Biochemist: The target is the histone acetyltransferase Rv0428c-like SH3 domain-containing protein from Nocardiaceae: MTSREPGPPVIGGRVVVRYRLPPGGSHPLTDVIGTLEQLEPTVVIRTADDRVVEIERADIVRLKALGPKPVRRSDGRVR

The starting nanobody, numbered sequentially along its chain, is: QVQLQESGGGLEQAGDSLRLSCAASGLTVNNHGMGWFRQAPGKEREFVAYILKGTSTAYYTNSVKGRFTISRDNAKNTVYLQMNSLKPEDTAVYYCARRKRGGYPNEVSAVDYWGQGTQVTVSS

Co-folded model of the target and the binder:
């Protein structure tokens, strides 16, 4: 399906990653949104709060490009 | 058996440099994300630096950016922390760590093996 605006994930692009967590935790999966910094040998995401997540490729359920983060100042501004 | 053995700690003056080493056995340091954490007296253990599996790419807590450098030497199976421009607030026991998969590298819960620690003391 190619009707969506974002293309494939690219380094420097904003992405969402769904990945498996280690067994024994409260959740089997989680999502992270951020800037894609690396695809090999592991996937690396830098979050908006400047934290880094390193994810084994085998743990990834979904990796999807997002559009640029919207920039909002004082909501609803129009011309 | 996995072992992480830190060395190189000591007593320094503010502004000095010091390099910590973490010699590993029972694992190949390039095959894991590796990090340094520190614990000051009366405080929780906190993240300092992390080096990605299989690369030279590294991440740092804000208070050490530009002063500390994590690296690895694959031939010696050793991880280093070069600490420049030391400050009294860098005083702590420094721990080498291997990250388990998943989670954030800067979280204690993301560590599956710790070294014994090496003391760094910085006087003003």
């Amino acid at each position: 399906m190619t009707s969506r605006e974002p293309g494939p994930p690219v380094i420097g692009g904003r992405v969402v990653v769904r990945y498996r967590l280690p067994p024994g935790g409260s959740h089997p999966l989680t999502d992270v949104i951020g800037t894609l910094e690396q695809l090999e040998p592991t996937v690396v995401i830098r979050t908006a709060d400047d934290r880094v997540v390193e994810i084994e490729r085998a743990d990834i359920v979904r990796l999807k490009a997002l559009g640029p983060k919207p920039v909002r100042r004082s909501d609803g501004r129009v011309r | 058996q996995v072992q992480l053995q830190e060395s190189g700690g000591g007593l320094e003056q503010a502004g000095d440099s010091l390099r910590l080493s973490c010699a590993a056995s029972g694992l190949t340091v390039n095959n894991h994300g590796m990090g340094w954490f520190r614990q000051a007296p009366g405080k929780e253990r906190e993240f300092v630096a992390y080096i990605l599996k299989g690369t030279s790419t590294a991440y740092y807590t804000n208070s050490v950016k530009g002063r500390f450098t994590i690296s690895r030497d694959n031939a010696k199976n050793t991880v280093y922390l070069q600490m420049n421009s030391l400050k009294p607030e860098d005083t702590a026991v420094y721990y080498c760590a291997r990250r388990k998969r998943g989670g954030y590298p800067n979280e204690v819960s993301a560590v599956d093996y710790w070294g014994q620690g090496t003391q760094v003391t910085v006087s003003s």

Structural biologist: Every structure and outcome we discuss is computed by a model, so it is plausible but unverified by measurement.

Biochemist: The first mutant changes the nanobody's Leu52 to Lys and Tyr104 to Asp. What do the original residues touch?

Structural biologist: Leu52, in CDR2, rests against the target's Val44 and Glu54, and Tyr104, in CDR3, against its Arg51 and Val53. The mutant ranks worse than the starting design, with no reliable docking arrangement. Charges may be unwelcome beside those valines, though either mutation could be responsible.

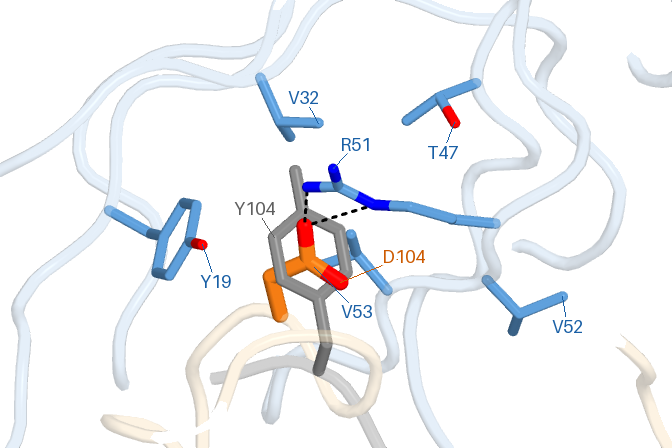
Tyr104 to Asp, with the old side chain gray, the new one orange and target residues, including Arg51 and Val53, blue. Throughout, dashed lines are the polar contacts of just the one model drawn; some don't hold up in repeat predictions, and the text doesn't count them.

Biochemist: What about Gly33 to Ser with Arg101 to Ser?

Structural biologist: Gly33, in CDR1, only grazes the target's Glu54, while Arg101, in CDR3, forms a salt bridge with its Asp59. The pair is computed to be unfavorable, and the placement becomes uncertain. Serine cannot replace that charge pairing, but the change at 33 may also contribute.

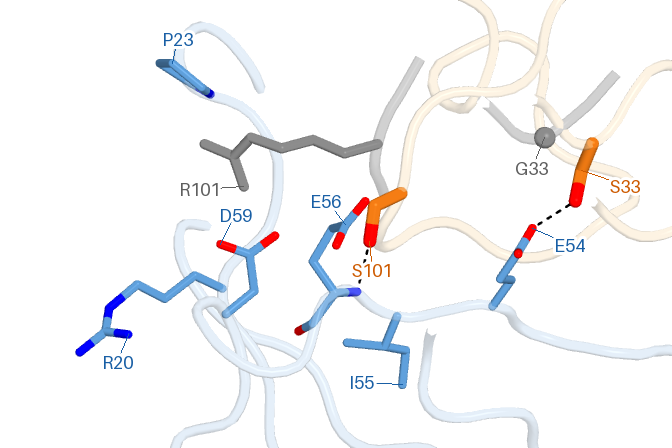
Arg101 to Ser and Gly33 to Ser, near the target's Glu54, Glu56 and Asp59.

Biochemist: And Tyr50 to Phe with Tyr59 to Leu, both in CDR2?

Structural biologist: Tyr50 touches and hydrogen-bonds to the target's Glu54. Tyr59 hydrogen-bonds to its Glu37 and lies across Val44, Arg46 and Val52. This mutant is inferior by the score, and the model cannot settle on a complex. Both hydroxyls are gone, plausibly leaving the glutamates short of partners.

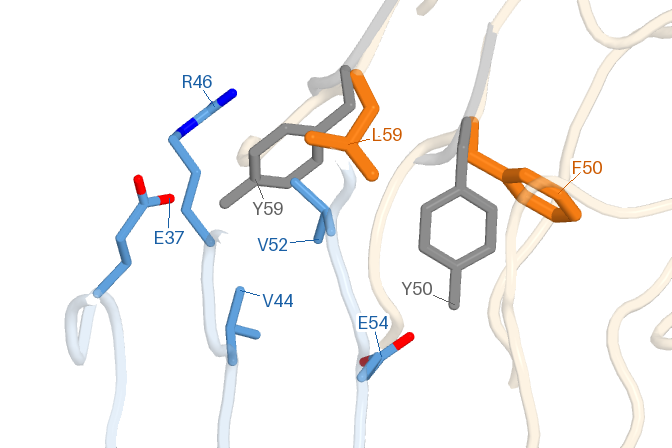
Tyr59 to Leu and Tyr50 to Phe, laid onto the earlier pose beside the target's Glu37, Val44 and Glu54.

Biochemist: Suppose we take Arg101 to Lys and Tyr104 to Trp.

Structural biologist: These alter the bridge to the target's Asp59 and the ring against its Arg51 and Val53. The combination is predicted to weaken binding and yields no dependable pose. Charge and aromatic character survive, so lysine's shorter reach or tryptophan's bulk may be the problem.

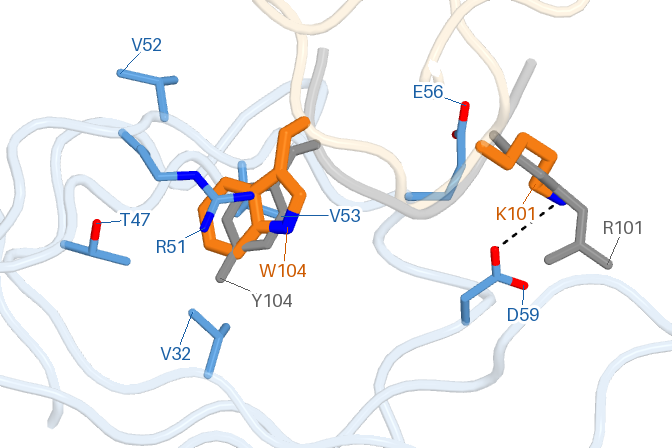
Tyr104 to Trp and Arg101 to Lys, with the target's Arg51, Val53 and Asp59.

Biochemist: How does Tyr59 to Phe fare alone?

Structural biologist: It removes just the hydroxyl that bonds to the target's Glu37. The mutant ranks lower, and its docking is uncertain. Since the ring remains, I infer that the hydrogen bond matters in its own right.

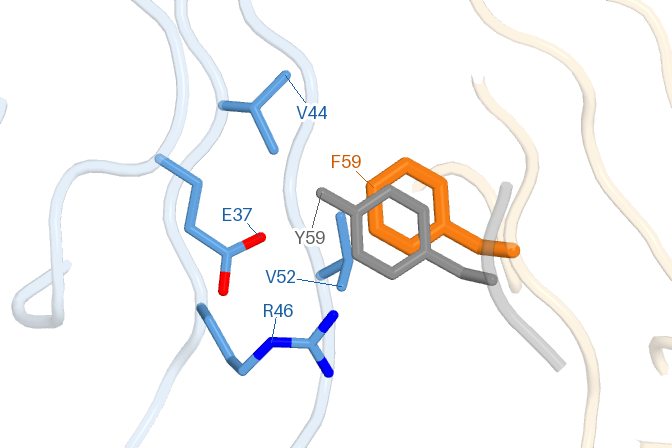
Tyr59 to Phe, among the target's Glu37, Val44, Arg46 and Val52.

Biochemist: Then Tyr59 to Leu with Arg99 to Trp?

Structural biologist: Tyr59 has the contacts we just covered. Arg99, in CDR3, lies against the target's Glu54, salt-bridging its side chain and hydrogen-bonding to its backbone. The result ranks worse, without a trustworthy pose. Losing the tyrosine's hydroxyl could be enough to explain that, so we learn little about position 99.

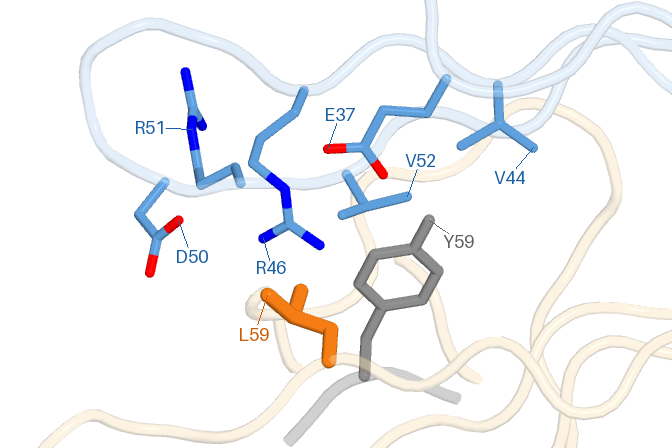
Tyr59 to Leu, near the target's Glu37, Val44, Arg46 and Val52.

Biochemist: What happens with only Arg99 to Ile?

Structural biologist: That gives up the arginine's bonds to the target's Glu54. It is superior by the score and replaces the starting design as the incumbent. Ile99 makes no lasting target contact, but the nanobody's Gly102 gains a backbone-to-backbone hydrogen bond with Glu54. Removing the arginine may let CDR3 settle directly against the target's strand.

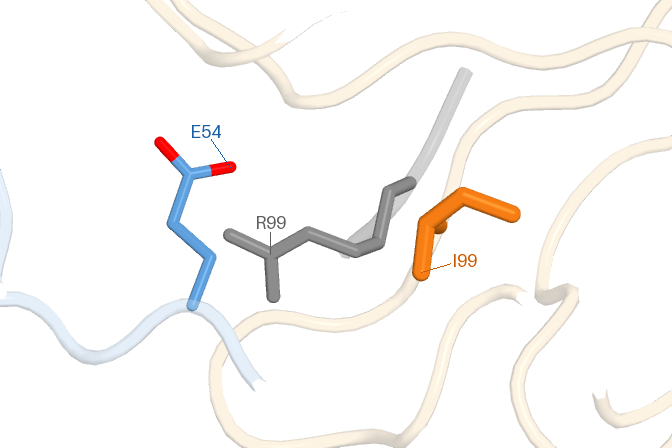
Arg99 to Ile, with the target's Glu54.

Biochemist: Carrying Ile99 forward, what about Tyr50 to Met?

Structural biologist: Tyr50 supplies a ring and a hydrogen bond to the target's Glu54. Methionine ranks far below the incumbent, and no convincing complex emerges. A flexible, nonpolar chain probably replaces neither the ring's shape nor its hydroxyl.

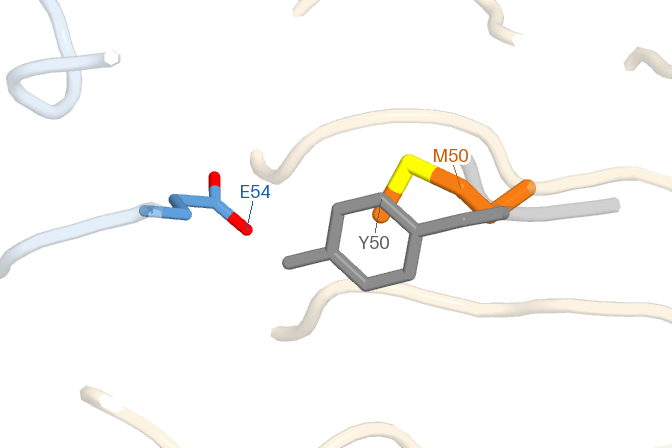
Tyr50 to Met, beside the target's Glu54.

Biochemist: And Gly102 to Arg?

Structural biologist: Gly102 uses its backbone to hydrogen-bond with the target's Tyr19 and with the backbone of Glu54. The mutation is computed to be strongly unfavorable, leaving the pose unresolved. So close an approach may leave little room for a side chain, or require glycine's flexibility.

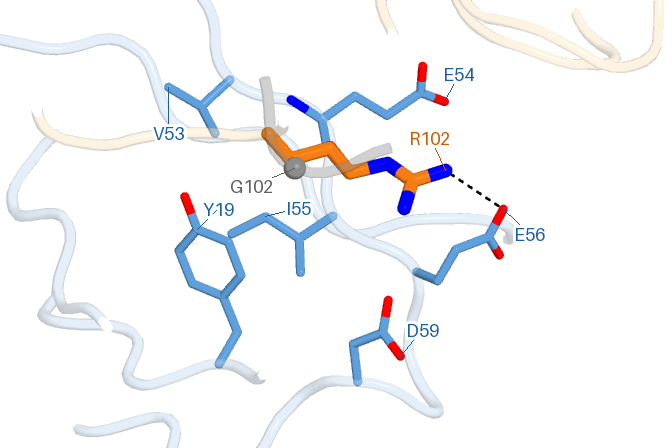
Gly102 to Arg, near the target's Tyr19, Val53 and Glu54.

Biochemist: Further along CDR3, what does Asn106 to Gln do?

Structural biologist: Asn106 leans on the target's Arg51. Glutamine is predicted to strengthen binding, so it joins Ile99 in the incumbent. It touches the same arginine, and the contacts offer no clear explanation for the gain.

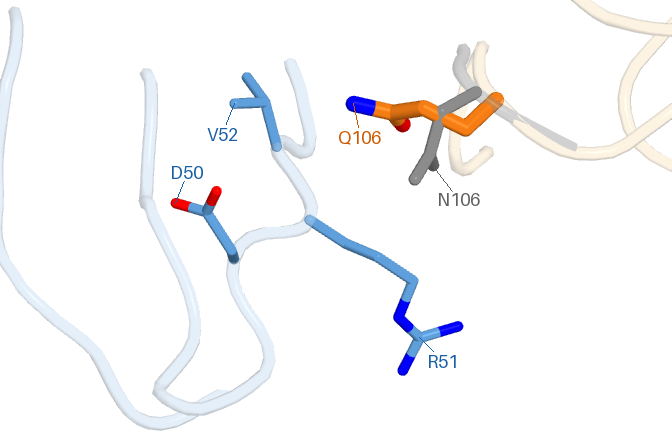
Asn106 to Gln, by the target's Asp50, Arg51 and Val52.

Biochemist: How about Tyr104 to Phe?

Structural biologist: In the incumbent, Tyr104 covers the target's Arg51, Val52 and Val53. The mutant ranks about level, so tyrosine stays. Phenylalanine keeps those contacts and adds the target's Thr47, suggesting that this hydroxyl, unlike Tyr59's, is dispensable.

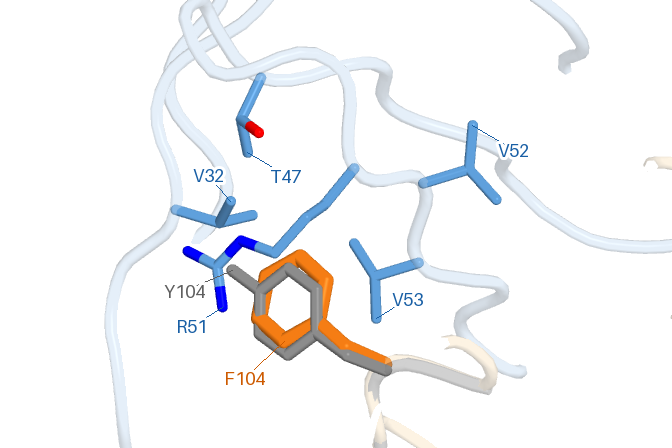
Tyr104 to Phe, with the target's Thr47, Arg51, Val52 and Val53.

Biochemist: And its neighbor, Gly103 to Phe?

Structural biologist: Gly103 merely brushes the target's Val52, Val53 and Glu54. The change is computed to be roughly neutral and is not kept. The new ring reaches Leu21 and Pro22 in a target loop, so there appears to be room, though that contact alone brings no clear benefit.

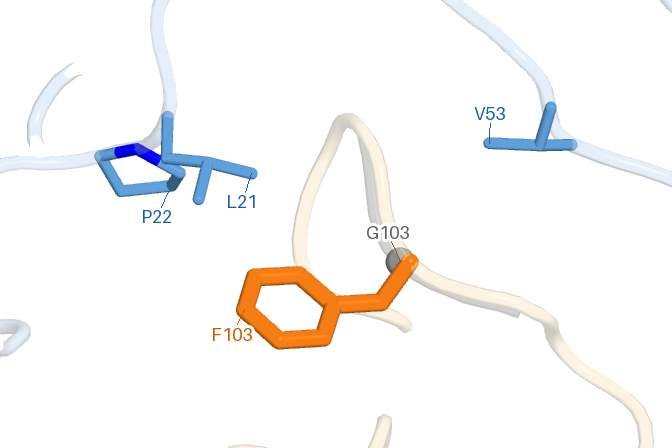
Gly103 to Phe, near the target's Leu21, Pro22 and Val53.

Biochemist: What if we change Tyr104 to Ile?

Structural biologist: That replaces the ring spanning the target's Arg51, Val52 and Val53. Isoleucine is inferior by the score. It retains only the Arg51 contact, so hydrophobicity seems insufficient without a flat ring that reaches the valines.

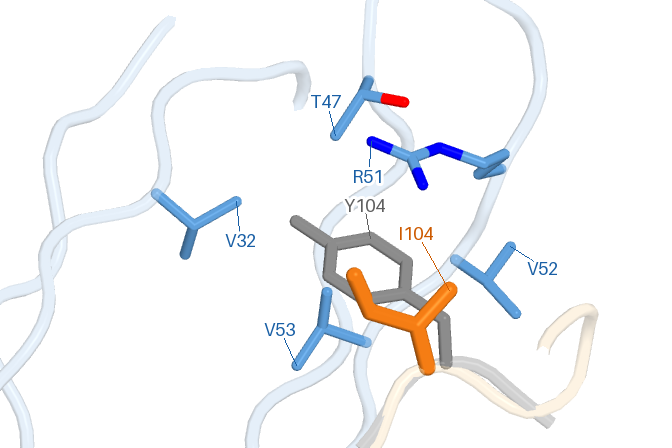
Tyr104 to Ile, with the target's Arg51, Val52 and Val53.

Biochemist: Consider Gly33 to His with Arg101 to Asn.

Structural biologist: Gly33 sits just within reach of the target's Glu54, and Arg101 now touches its Glu56 while bridging to Asp59. This mutant ranks much worse and cannot be placed reliably. Crowding at 33 or lost charge at 101 could each account for it.

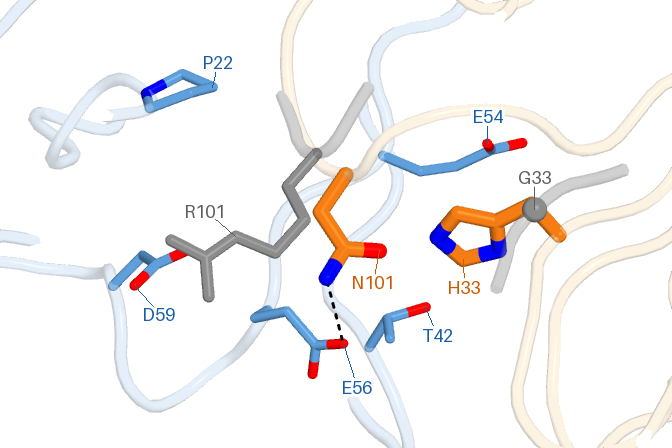
Arg101 to Asn and Gly33 to His, near the target's Glu54, Glu56 and Asp59.

Biochemist: And Gly33 to Arg with Lys53 to Arg?

Structural biologist: Gly33 again skims the target's Glu54. Lys53, in CDR2, touches the target's Thr42 and Glu56, salt-bridges to Glu56, and hydrogen-bonds through its backbone to Glu54. The pair is predicted to weaken binding greatly, with no settled pose. Extra positive charge might seem suited to this acidic patch, but either arginine may fit poorly.

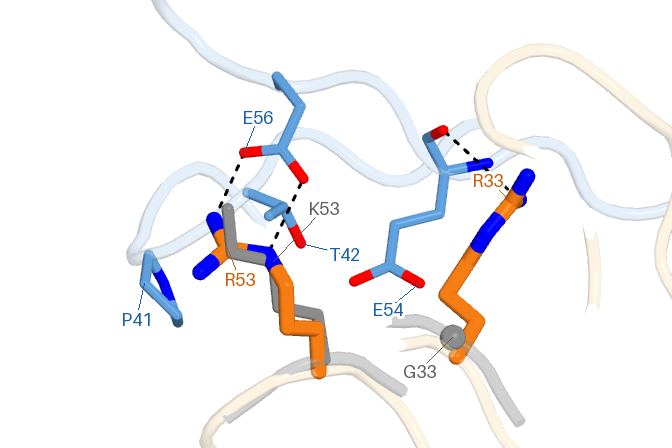
Lys53 to Arg and Gly33 to Arg, by the target's Thr42, Glu54 and Glu56.

Biochemist: What comes of Gly102 to Ala with Glu107 to Phe?

Structural biologist: Gly102 makes its backbone bonds to the target's Tyr19 and Glu54, and Glu107, also in CDR3, salt-bridges to the target's Arg51. The mutant ranks far lower. Ala102 keeps the Glu54 bond but only touches Tyr19, while Phe107 rests on Arg51 without any charge pairing. Either lost polar interaction could be costly.

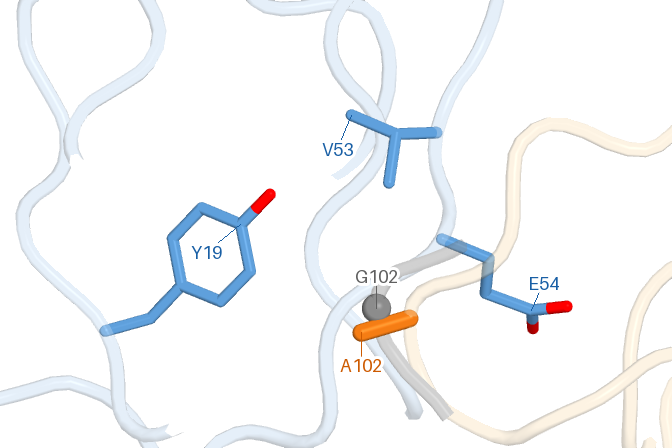
Gly102 to Ala, with the target's Tyr19, Val53 and Glu54.

Biochemist: And Gly103 to Phe together with Pro105 to Ile?

Structural biologist: Gly103 has only glancing contacts, and Pro105, in the same loop, sits against the target's Val52. The combination is far superior by the score and becomes the incumbent. Phe103 meets the target's Leu21 and Pro22, while Ile105 still touches Val52 and adds a backbone-to-backbone hydrogen bond with it. The nanobody's Gln106 gains contact with Val52 and a hydrogen bond to the target's Asp50 backbone, although Tyr104 loses touch with Val52.

Proline lacks a backbone NH, so replacing it plausibly lets CDR3 pair with the target's strand. Phe103 alone is neutral, which points toward Ile105, but without an Ile105-only mutant I cannot exclude cooperation.

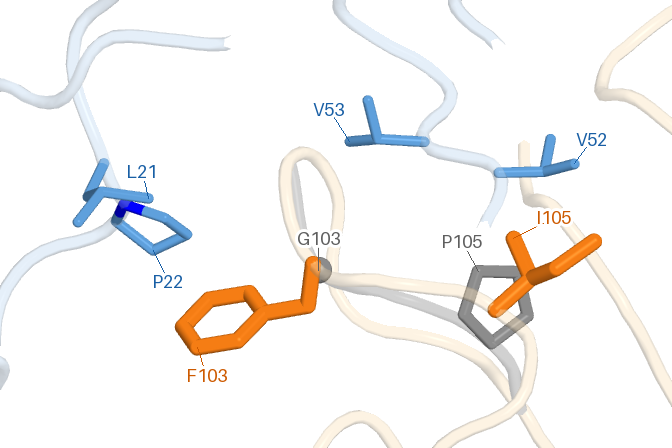
Gly103 to Phe and Pro105 to Ile, with the target's Leu21, Pro22, Val52 and Val53.

Biochemist: Which design is best overall?

Structural biologist: That one, carrying Arg99 to Ile, Gly103 to Phe, Pro105 to Ile and Asn106 to Gln. It ranks far higher than the start, and its interface is predicted with confidence: QVQLQESGGGLEQAGDSLRLSCAASGLTVNNHGMGWFRQAPGKEREFVAYILKGTSTAYYTNSVKGRFTISRDNAKNTVYLQMNSLKPEDTAVYYCARIKRGFYIQEVSAVDYWGQGTQVTVSS

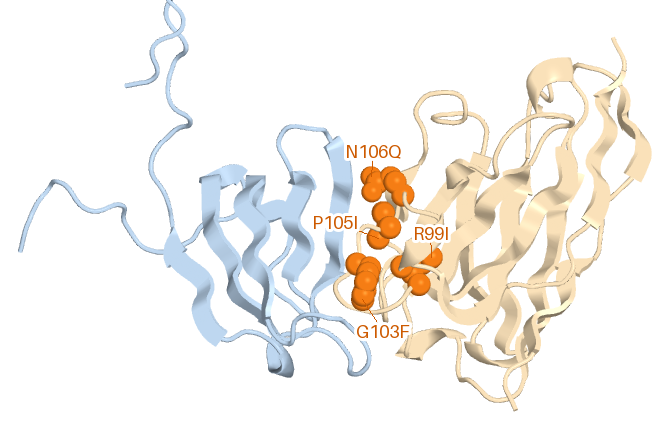
The whole final complex, with the target pale blue, the binder pale orange and side chains that differ from the start as orange spheres.

Biochemist: So what does this target want from a binder?

Structural biologist: The predictions favor a CDR3 that hydrogen-bonds along the target's backbone from Asp50 to Glu54. That means glycine at nanobody position 102, a residue with a backbone NH, such as isoleucine, at 105, and glutamine at 106. Isoleucine is preferred to arginine at 99, even at the cost of a salt bridge. Position 104 suits tyrosine or phenylalanine against the target's Arg51 and Val53, and 103 accommodates a ring against its Leu21 and Pro22.

In CDR2, they favor Tyr50 and Tyr59, whose hydroxyls meet the target's Glu54 and Glu37. The best design also retains Gly33, Leu52 against the target's Val44, and the charged Lys53, Arg101 and Glu107, paired with the target's Glu56, Asp59 and Arg51 respectively. Evidence for these is weaker, because each changes only alongside another mutation.

The predictions argue against removing Tyr59's hydroxyl, replacing Tyr50 with methionine, adding bulk at 102, or trading the ring at 104 for a branched side chain.